Client: The target is 2,5-diamino-6-ribosylamino-4(3H)-pyrimidinone 5'-phosphate reductase from a sordariomycete fungus, an enzyme of riboflavin synthesis; the sequence may be one domain of it. The binder is a 69-residue minibinder.
Target sequence: MRRVRYNAAISLDGFIASPDGSTDWIVEDTSIDFDALYAQFDIYIMGRKTYEVVTSHGDFNPLGSKAKENVIVVSREMKQEEYPNITILQNGFIDTIRRLKSQDGKDIWFMGGGQLAAPLLEAGLIDTFEMAIMPAVLGKGIKMIAESDKTDKAGYSLDLTGLEKLDKSGIVILKYAVRYGK
Starting binder sequence: KLKRFFFTKMERILYEFVEEMKELRKKHPGGGTEEALKIIEKYLKKAKENLSEKDFEEFYEKLLRHAKQ

Structure prediction before any mutation:
């Protein structure tokens, strides 16, 4: 079994980026051991815009050394033949991710964005929110979870599983497990 | 575009190297070979002291690509 872990930096008010896509408001904190974090995952799932951000500067791309089957981008626009070093999912990505979760392995890092987060959450596929809350308020921007047109949903309850204040930066790490079913 | 928050230790050391080389090239356009070698030696030492053997090998390959410029 694998967990799907939505791990991202967000503003206090729930955005992953400014409206123009800028992340200048994200501060660093070297007390976080990202080597240990990356070691917990072997599958990385994201939308097209997140992929473009992650790969925007070659040698600083943590995904560049990962096997094709372990880097998964959900996109109707990207064609697999143009991206031989990653896996493109178009239709059927819900069933594919459900299958990956049932297999043995390390966890799945869902890297964003908000448009992909919404259907994954609706399908019950997000197991945890693991957020680095930045000491910033944006007021508007790209939401960590895009709004759904399903208005009869009451939302999702969460169980707190981790909390850490990083004194150097003022970042708060919050971890929640998603409770499905009531 | 600055997603340095998520950098591994290797990526942070490489970023520091690239930035120091950029500053050298601004101060010594078309020159500074001896200064560049000192920066390379400094960061190879820092990487060897702080990275696993596997990560050092990856760092070394990337450092060479940036040093050639």
């Amino acid at each position: 079994m694998r967990r799907v872990r939505y791990n991202a930096a967000i503003s206090l008010d729930g955005f992953i980026a400014s409206p123009d896509g800028s992340t200048d408001w994200i501060v660093e904190d070297t007390s976080i051991d990202f080597d240990a974090l990356y070691a917990q995952f072997d599958i990385y799932i994201m939308g097209r815009k997140t992929y473009e951000v992650v790969t925007s500067h070659g040698d600083f791309n943590p995904l560049g050394s990962k096997a094709k089957e372990n880097v998964i981008v959900v996109s109707r626009e990207m064609k697999q033949e143009e991206y031989p070093n990653i896996t493109i999912l178009q239709n059927g990505f819900i069933d594919t991710i459900r299958r990956l979760k049932s297999q043995d392995g390390k966890d799945i890092w869902f890297m964003g964005g908000g448009q992909l987060a919404a259907p994954l959450l609706e399908a019950g596929l997000i197991d945890t929110f693991e957020m680095a809350i930045m000491p910033a308020v944006l007021g508007k921007g790209i939401k960590m979870i895009a709004e759904s047109d399903k208005t009869d949903k009451a939302g999702y309850s969460l169980d707190l599983t981790g909390l850490e204040k990083l004194d150097k930066s003022g970042i708060v790490i919050l971890k929640y497990a998603v409770r499905y079913g009531k | 575009k600055l997603k340095r928050f998520f950098f591994t230790k290797m990526e942070r050391i490489l970023y520091e190297f690239v930035e120091e080389m950029k500053e050298l090239r601004k101060k010594h356009p078309g020159g500074g070979t001896e200064e560049a070698l000192k920066i390379i030696e400094k960061y190879l030492k820092k990487a060897k002291e702080n990275l696993s053997e596997k990560d050092f090998e990856e760092f070394y390959e990337k450092l060479l690509r940036h040093a050639k410029q």
What does the site look like?

Consultant: It has three parts. An apolar pocket is lined by A9, I26, I32, F34, A132, M134 and I171, with A8 and W109 alongside. Next to it sit two acidic residues, E28 and D35. Beyond them is an exposed loop with D59, F60, P62, G64 and S65. The binder's opening loop, residues 1 to 8, puts F5 in the pocket, and its R4 forms a salt bridge with target E28. Helix 1 lies over F60, and helix 3 sets K62, R65 and H66 against D59. Every structure and binding effect discussed here is a model's estimate, plausible perhaps, but not a laboratory measurement.

Client: Start with F5->P. Would it be a gain or a loss for binding to the target?

Consultant: A loss, by prediction, so the starting design remains the running best. F5 sits in the binder's loop and fills the apolar pocket, touching A9, I26, I32, F34, A132, M134 and I171. With P5 the model no longer settles on a reliable placement, so no new contacts can be read. The likely reason is that proline is too small to replace the phenyl ring there.

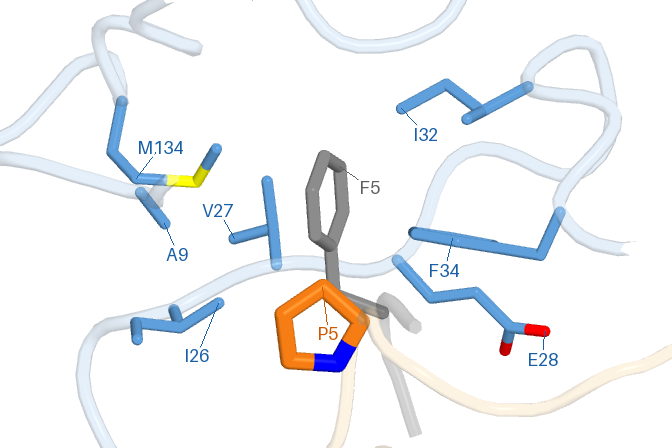
Close-up of F5->P, with the old side chain in gray, the new one in orange and target residues including A9, I26, I32, F34 and M134 in blue. In every panel, a dashed line is a polar contact in that particular model; the text counts only contacts that most of the models share.

Client: Next come three mutations together: F5->P, F7->A and E11->Q. Label the variant as gain, loss or neutral.

Consultant: Loss, as predicted, and the running best is unchanged. Besides F5, this step alters two residues facing the exposed loop: F7, which packs against target F60, and E11, at the start of helix 1, which touches P62. Again the modelled complex is too uncertain to show what replaces those contacts. F5->P already loses alone, so the step says little about the other two.

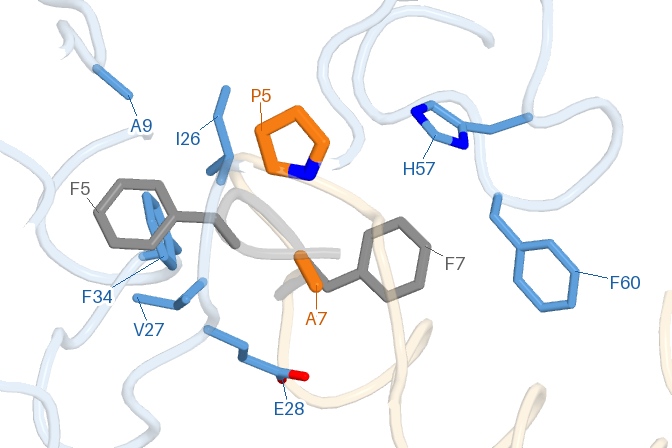
Close-up of F5->P and F7->A, with target residues including A9, I26, F34, H57 and F60.

Client: Now F7->M, K9->T and E58->Y, made on the starting design. How does that variant stack up against the running best?

Consultant: Ahead of it, the model predicts, so it becomes the running best. M7 still packs on target F60. At the start of helix 1, K9 has only a backbone H-bond to D35; T9 keeps that and adds one from its side chain. On helix 3, E58 has no steady contact, whereas Y58 packs on G64 and S65. K62 also gains a salt bridge with D59, while F5 gives up A9 and M134. The added contacts plausibly outweigh those lost, but the three mutations aren't separated.

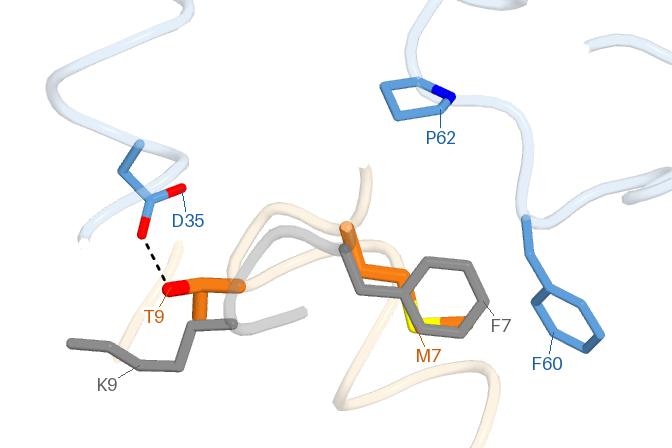
Close-up of F7->M and K9->T, with target residues D35, F60 and P62.

Client: On that design, would E11->A be a gain or a loss?

Consultant: A gain, in the prediction, and it is carried forward. E11 lies on helix 1 against target F60 and P62. A11 drops P62 but keeps F60, while T8 picks up P62, D55 forms an H-bond to S65, and Y58 forms one to the backbone of D59. A small apolar side chain probably suits this surface better than a charged one. The mutation is made alone, so the credit is its own.

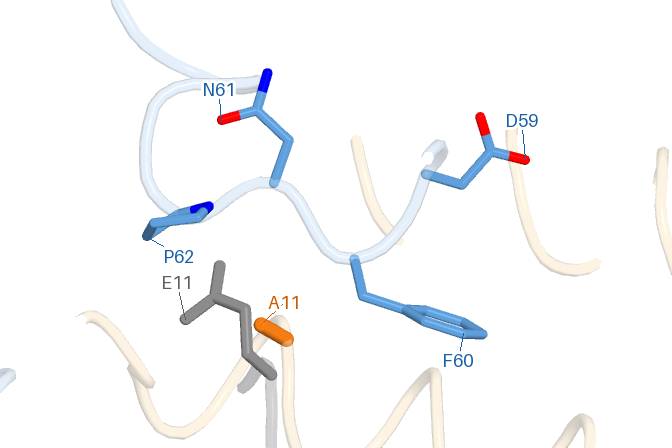
Close-up of E11->A, with target residues D59, F60, N61 and P62.

Client: Then R4->S with A11->G. Gain, loss or neutral?

Consultant: Loss, according to the model; the running best stays. In the running best, R4 packs on target E28 and holds it through a backbone H-bond. S4 still packs there and makes an H-bond, but G11 has almost no contact left with F60. Glycine has no side chain to cover that ring, which may contribute, though the pair can't be split.

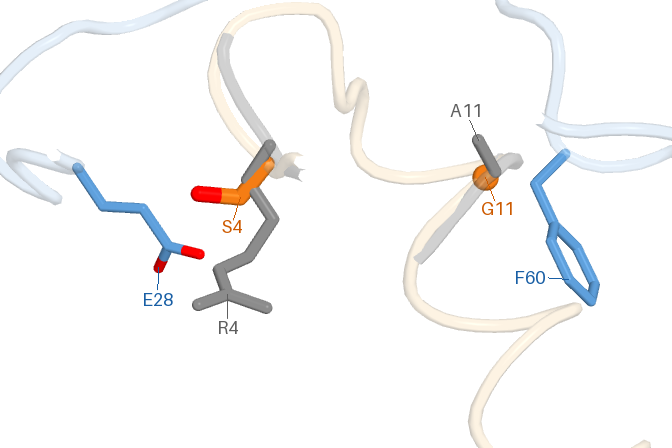
Close-up of R4->S and A11->G, with target residues E28 and F60.

Client: What about R4->F, F5->W and Y58->E together? How do they compare with the running best?

Consultant: Behind it, on the computed ranking, so nothing is carried forward. W5 reaches more of the pocket than F5 does, including A8, A9, I32, F34 and M134. F4, however, leaves E28 for V54, H57 and P62. On helix 3, E58 loses the H-bond to the backbone of D59 and most of its packing, and K62 loses its salt bridge with D59. Placing a negative charge near D59 is a likely cost, but the blame can't be assigned to one mutation.

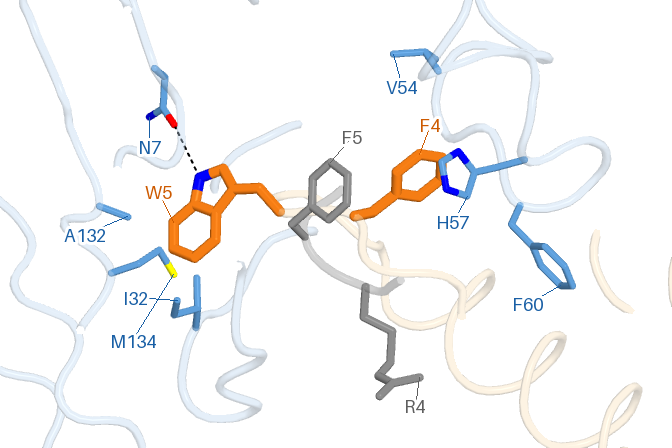
Close-up of R4->F and F5->W, with target residues including I32, V54, H57, F60 and M134.

Client: Would L64->Q, on helix 3, be a gain or a loss?

Consultant: Neither one, by prediction, and the running best holds. Neither L64 nor Q64 has a steady target contact. The modelled pose shifts all the same: R4 moves from E28 to F34, F5 loses I26, and F6 and M7 pick up H57 and F34. Those exchanges may roughly cancel.

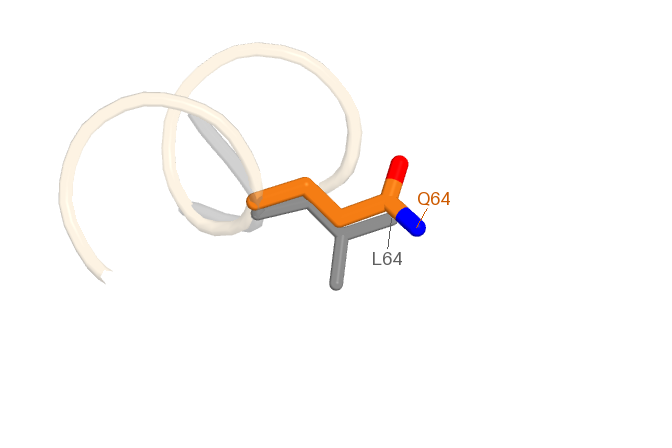
Close-up of L64->Q, where no target residue is close enough to be drawn.

Client: Label F6->W with A11->Q.

Consultant: Loss, the model expects, leaving the running best in place. F6 is a loop residue whose backbone makes an H-bond to target Y38. W6 packs on A8, A9 and F34 but loses that bond. Q11 touches both F60 and P62, yet T8 lets go of P62, and the H-bonds from D55 to S65 and from Y58 to D59 disappear. The lost H-bonds may outweigh the extra packing; which mutation costs more is unknown.

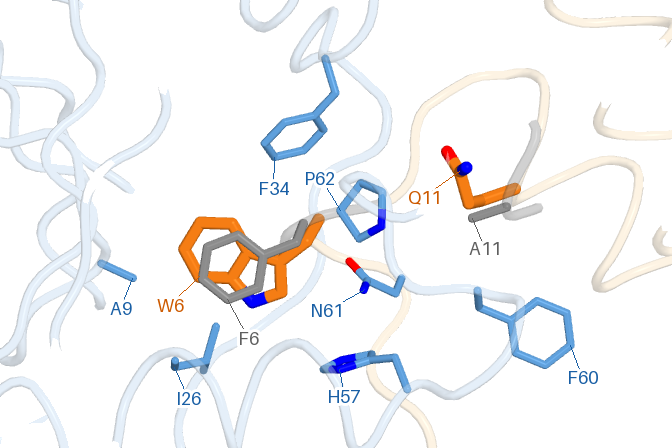
Close-up of F6->W and A11->Q, with target residues including A9, F34, H57, F60 and P62.

Client: How does R4->H alone stack up?

Consultant: Roughly level, as predicted, so it isn't adopted. H4 gives up the backbone H-bond to target E28 and most of the packing there. Meanwhile F6 gains contact with Y38 and W109, which may make up the difference.

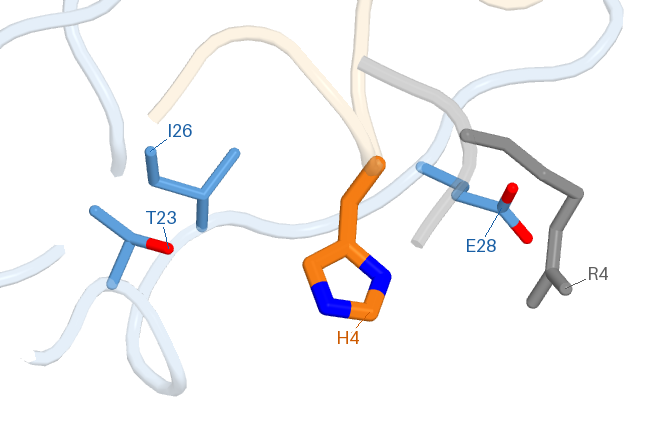
Close-up of R4->H, with target residues T23, I26 and E28.

Client: And L2->F, near the start of the loop: a gain or a loss?

Consultant: Neither, in the prediction; the running best stays. L2 packs on target H57 and F60, while F2 only grazes E28 and H57. Fewer contacts would suggest a loss, so the contacts don't explain the level result.

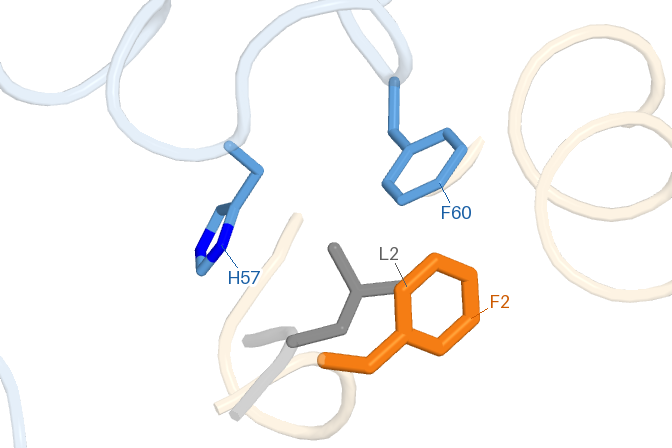
Close-up of L2->F, with target residues H57 and F60.

Client: Take K3->R and Y15->N as a pair. Gain, loss or neutral?

Consultant: Loss, and a large one by the model's estimate, so the running best is kept. K3, in the loop, has only light contact with target D24, E28 and H57, and R3 keeps just a trace at E28. On helix 1, N15 still packs on F60, as Y15 does. Asparagine lacks the aromatic ring that suits F60, which may matter, but these small contact changes don't account for so large a drop.

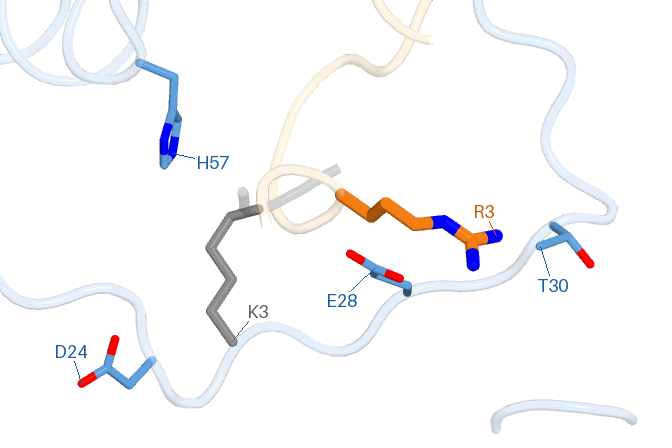
Close-up of K3->R, with target residues D24, E28, T30 and H57.

Client: How does K62->L compare with the running best?

Consultant: Far behind it, on prediction, and it is set aside. K62, on helix 3, packs on target D59 and forms a salt bridge with it. L62 keeps the packing but cannot make the salt bridge. F6 gains H57, F60 and P62 but loses its backbone H-bond to Y38. Losing the positive charge opposite D59 is the likeliest reason, and this mutation is tested alone.

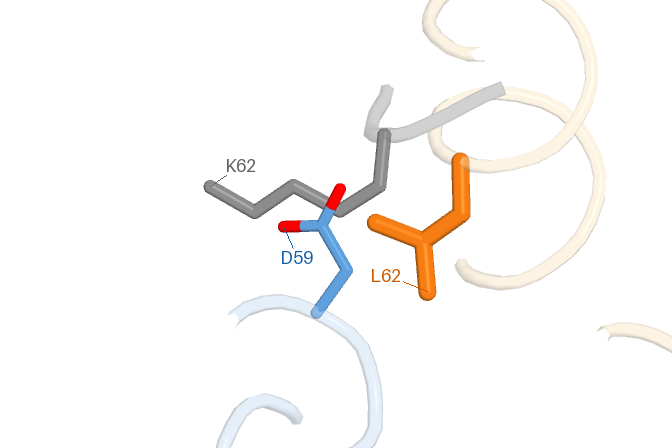
Close-up of K62->L, with target residue D59.

Client: Would L14->Y, on helix 1, be a gain or a loss?

Consultant: A loss, the model predicts, so L14 stays. Y14 keeps the contacts with target D59 and F60 and even adds an H-bond to D59. Elsewhere, L2 leaves F60, T8 leaves P62, and F6 loses its backbone H-bond to Y38. The bulkier side chain may be disturbing the nearby loop.

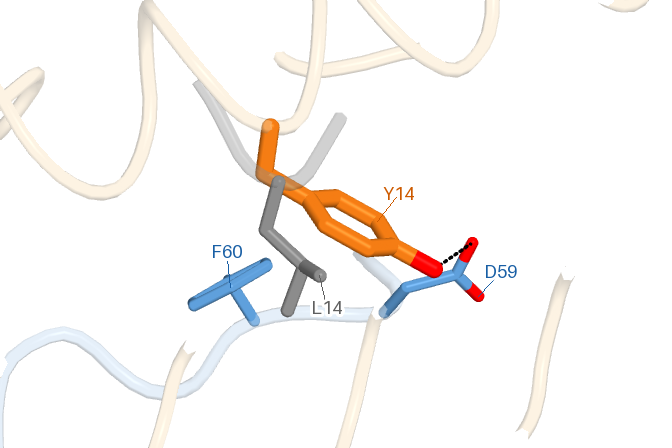
Close-up of L14->Y, with target residues D59 and F60.

Client: Label K1->L, at the very end of the chain.

Consultant: Loss, by prediction, with no change to the running best. K1 has only a trace of contact with target H57, and L1 has nothing steady. The F6 backbone H-bond to Y38 and the T8 contact with P62 also go, but the contacts don't show why a mutation at the chain end would cause that.

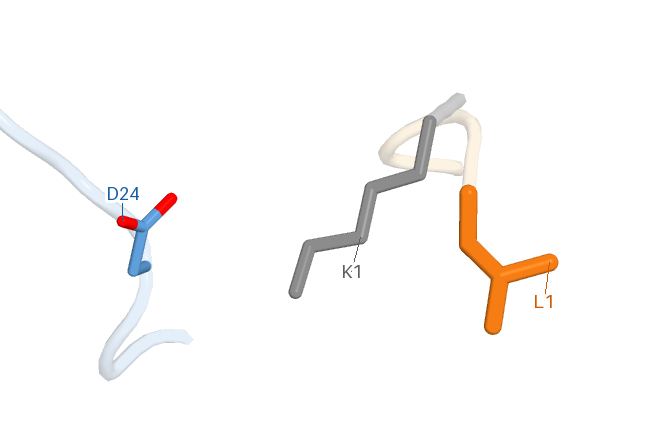
Close-up of K1->L, with target residue D24.

Client: How do L2->T, K3->W and Y58->K stack up together?

Consultant: Far behind, the model estimates, so the running best stands. L2 packs on target H57 and F60, and Y58 on G64 and S65 with an H-bond to the backbone of D59. The model cannot place this variant dependably, so its new contacts are unknown. Replacing apolar L2 with a smaller, polar threonine could weaken the hold on F60, but the three aren't separated.

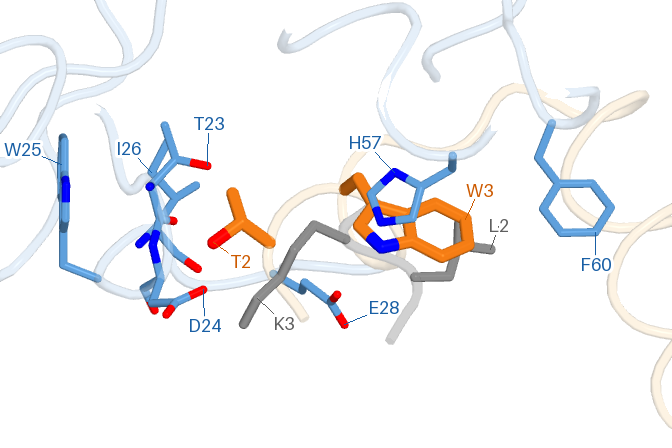
Close-up of L2->T and K3->W, laid onto the earlier design's pose, with target residues including D24, I26, E28, H57 and F60.

Client: Would R4->L with F6->Y be a gain or a loss?

Consultant: A gain, and a large one in the prediction; the pair becomes the running best. L4 keeps both the packing on target E28 and the backbone H-bond to it. Y6 keeps the backbone H-bond to Y38, and its side chain adds H-bonds to N7 and to the backbone of A8 and A9 while packing on A8, F34, L37 and W109. Tyrosine keeps an aromatic ring and adds a hydroxyl, which likely suits this mixed surface. Most new contacts belong to Y6, but R4->L is never tested alone.

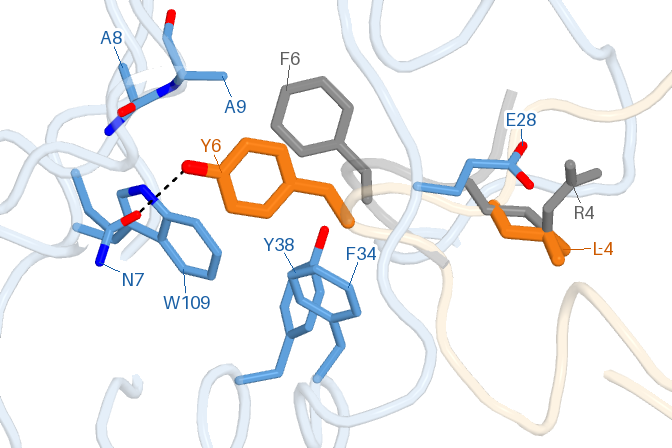
Close-up of R4->L and F6->Y, with target residues including N7, A8, A9, E28, F34 and W109.

Client: Which design is the overall best?

Consultant: That one, predicted to be far better than the start. It carries R4->L, F6->Y, F7->M, K9->T, E11->A and E58->Y.
Final binder sequence: KLKLFYMTTMARILYEFVEEMKELRKKHPGGGTEEALKIIEKYLKKAKENLSEKDFEYFYEKLLRHAKQ

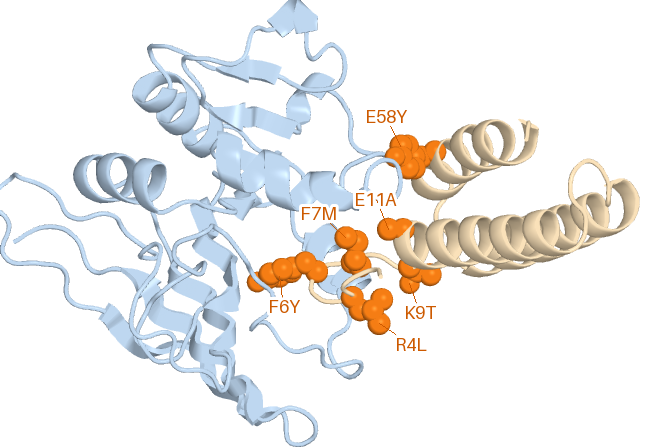
The whole final complex, with the target in pale blue, the binder in pale orange and the side chains that differ from the start as orange spheres.

Client: So what does this target want from a binder?

Consultant: In the pocket, the predictions favor phenylalanine at position 5; proline loses alone, and tryptophan only appears in a losing set. At position 6 they favor an aromatic ring that can also H-bond: tyrosine arrives with the largest gain, though alongside R4->L. Position 4 doesn't seem to need arginine's charge, since histidine is level.

Over F60, they favor a small apolar residue at 11 and leucine rather than tyrosine at 14. Keeping Y15 is prudent, though its replacement is tested only with K3->R. Against D59, K62 should keep its positive charge. T9, beside D35, and Y58, beside G64 and S65, both come from a winning trio, so their separate shares are unknown.

What to avoid is proline in the pocket, loss of the positive charge facing D59, and extra bulk at 14. An added negative charge near D59 is a suspect rather than a proven fault. Positions 2 and 64 each tolerate the one single change tried, while K1 is best left alone for reasons the contacts don't reveal.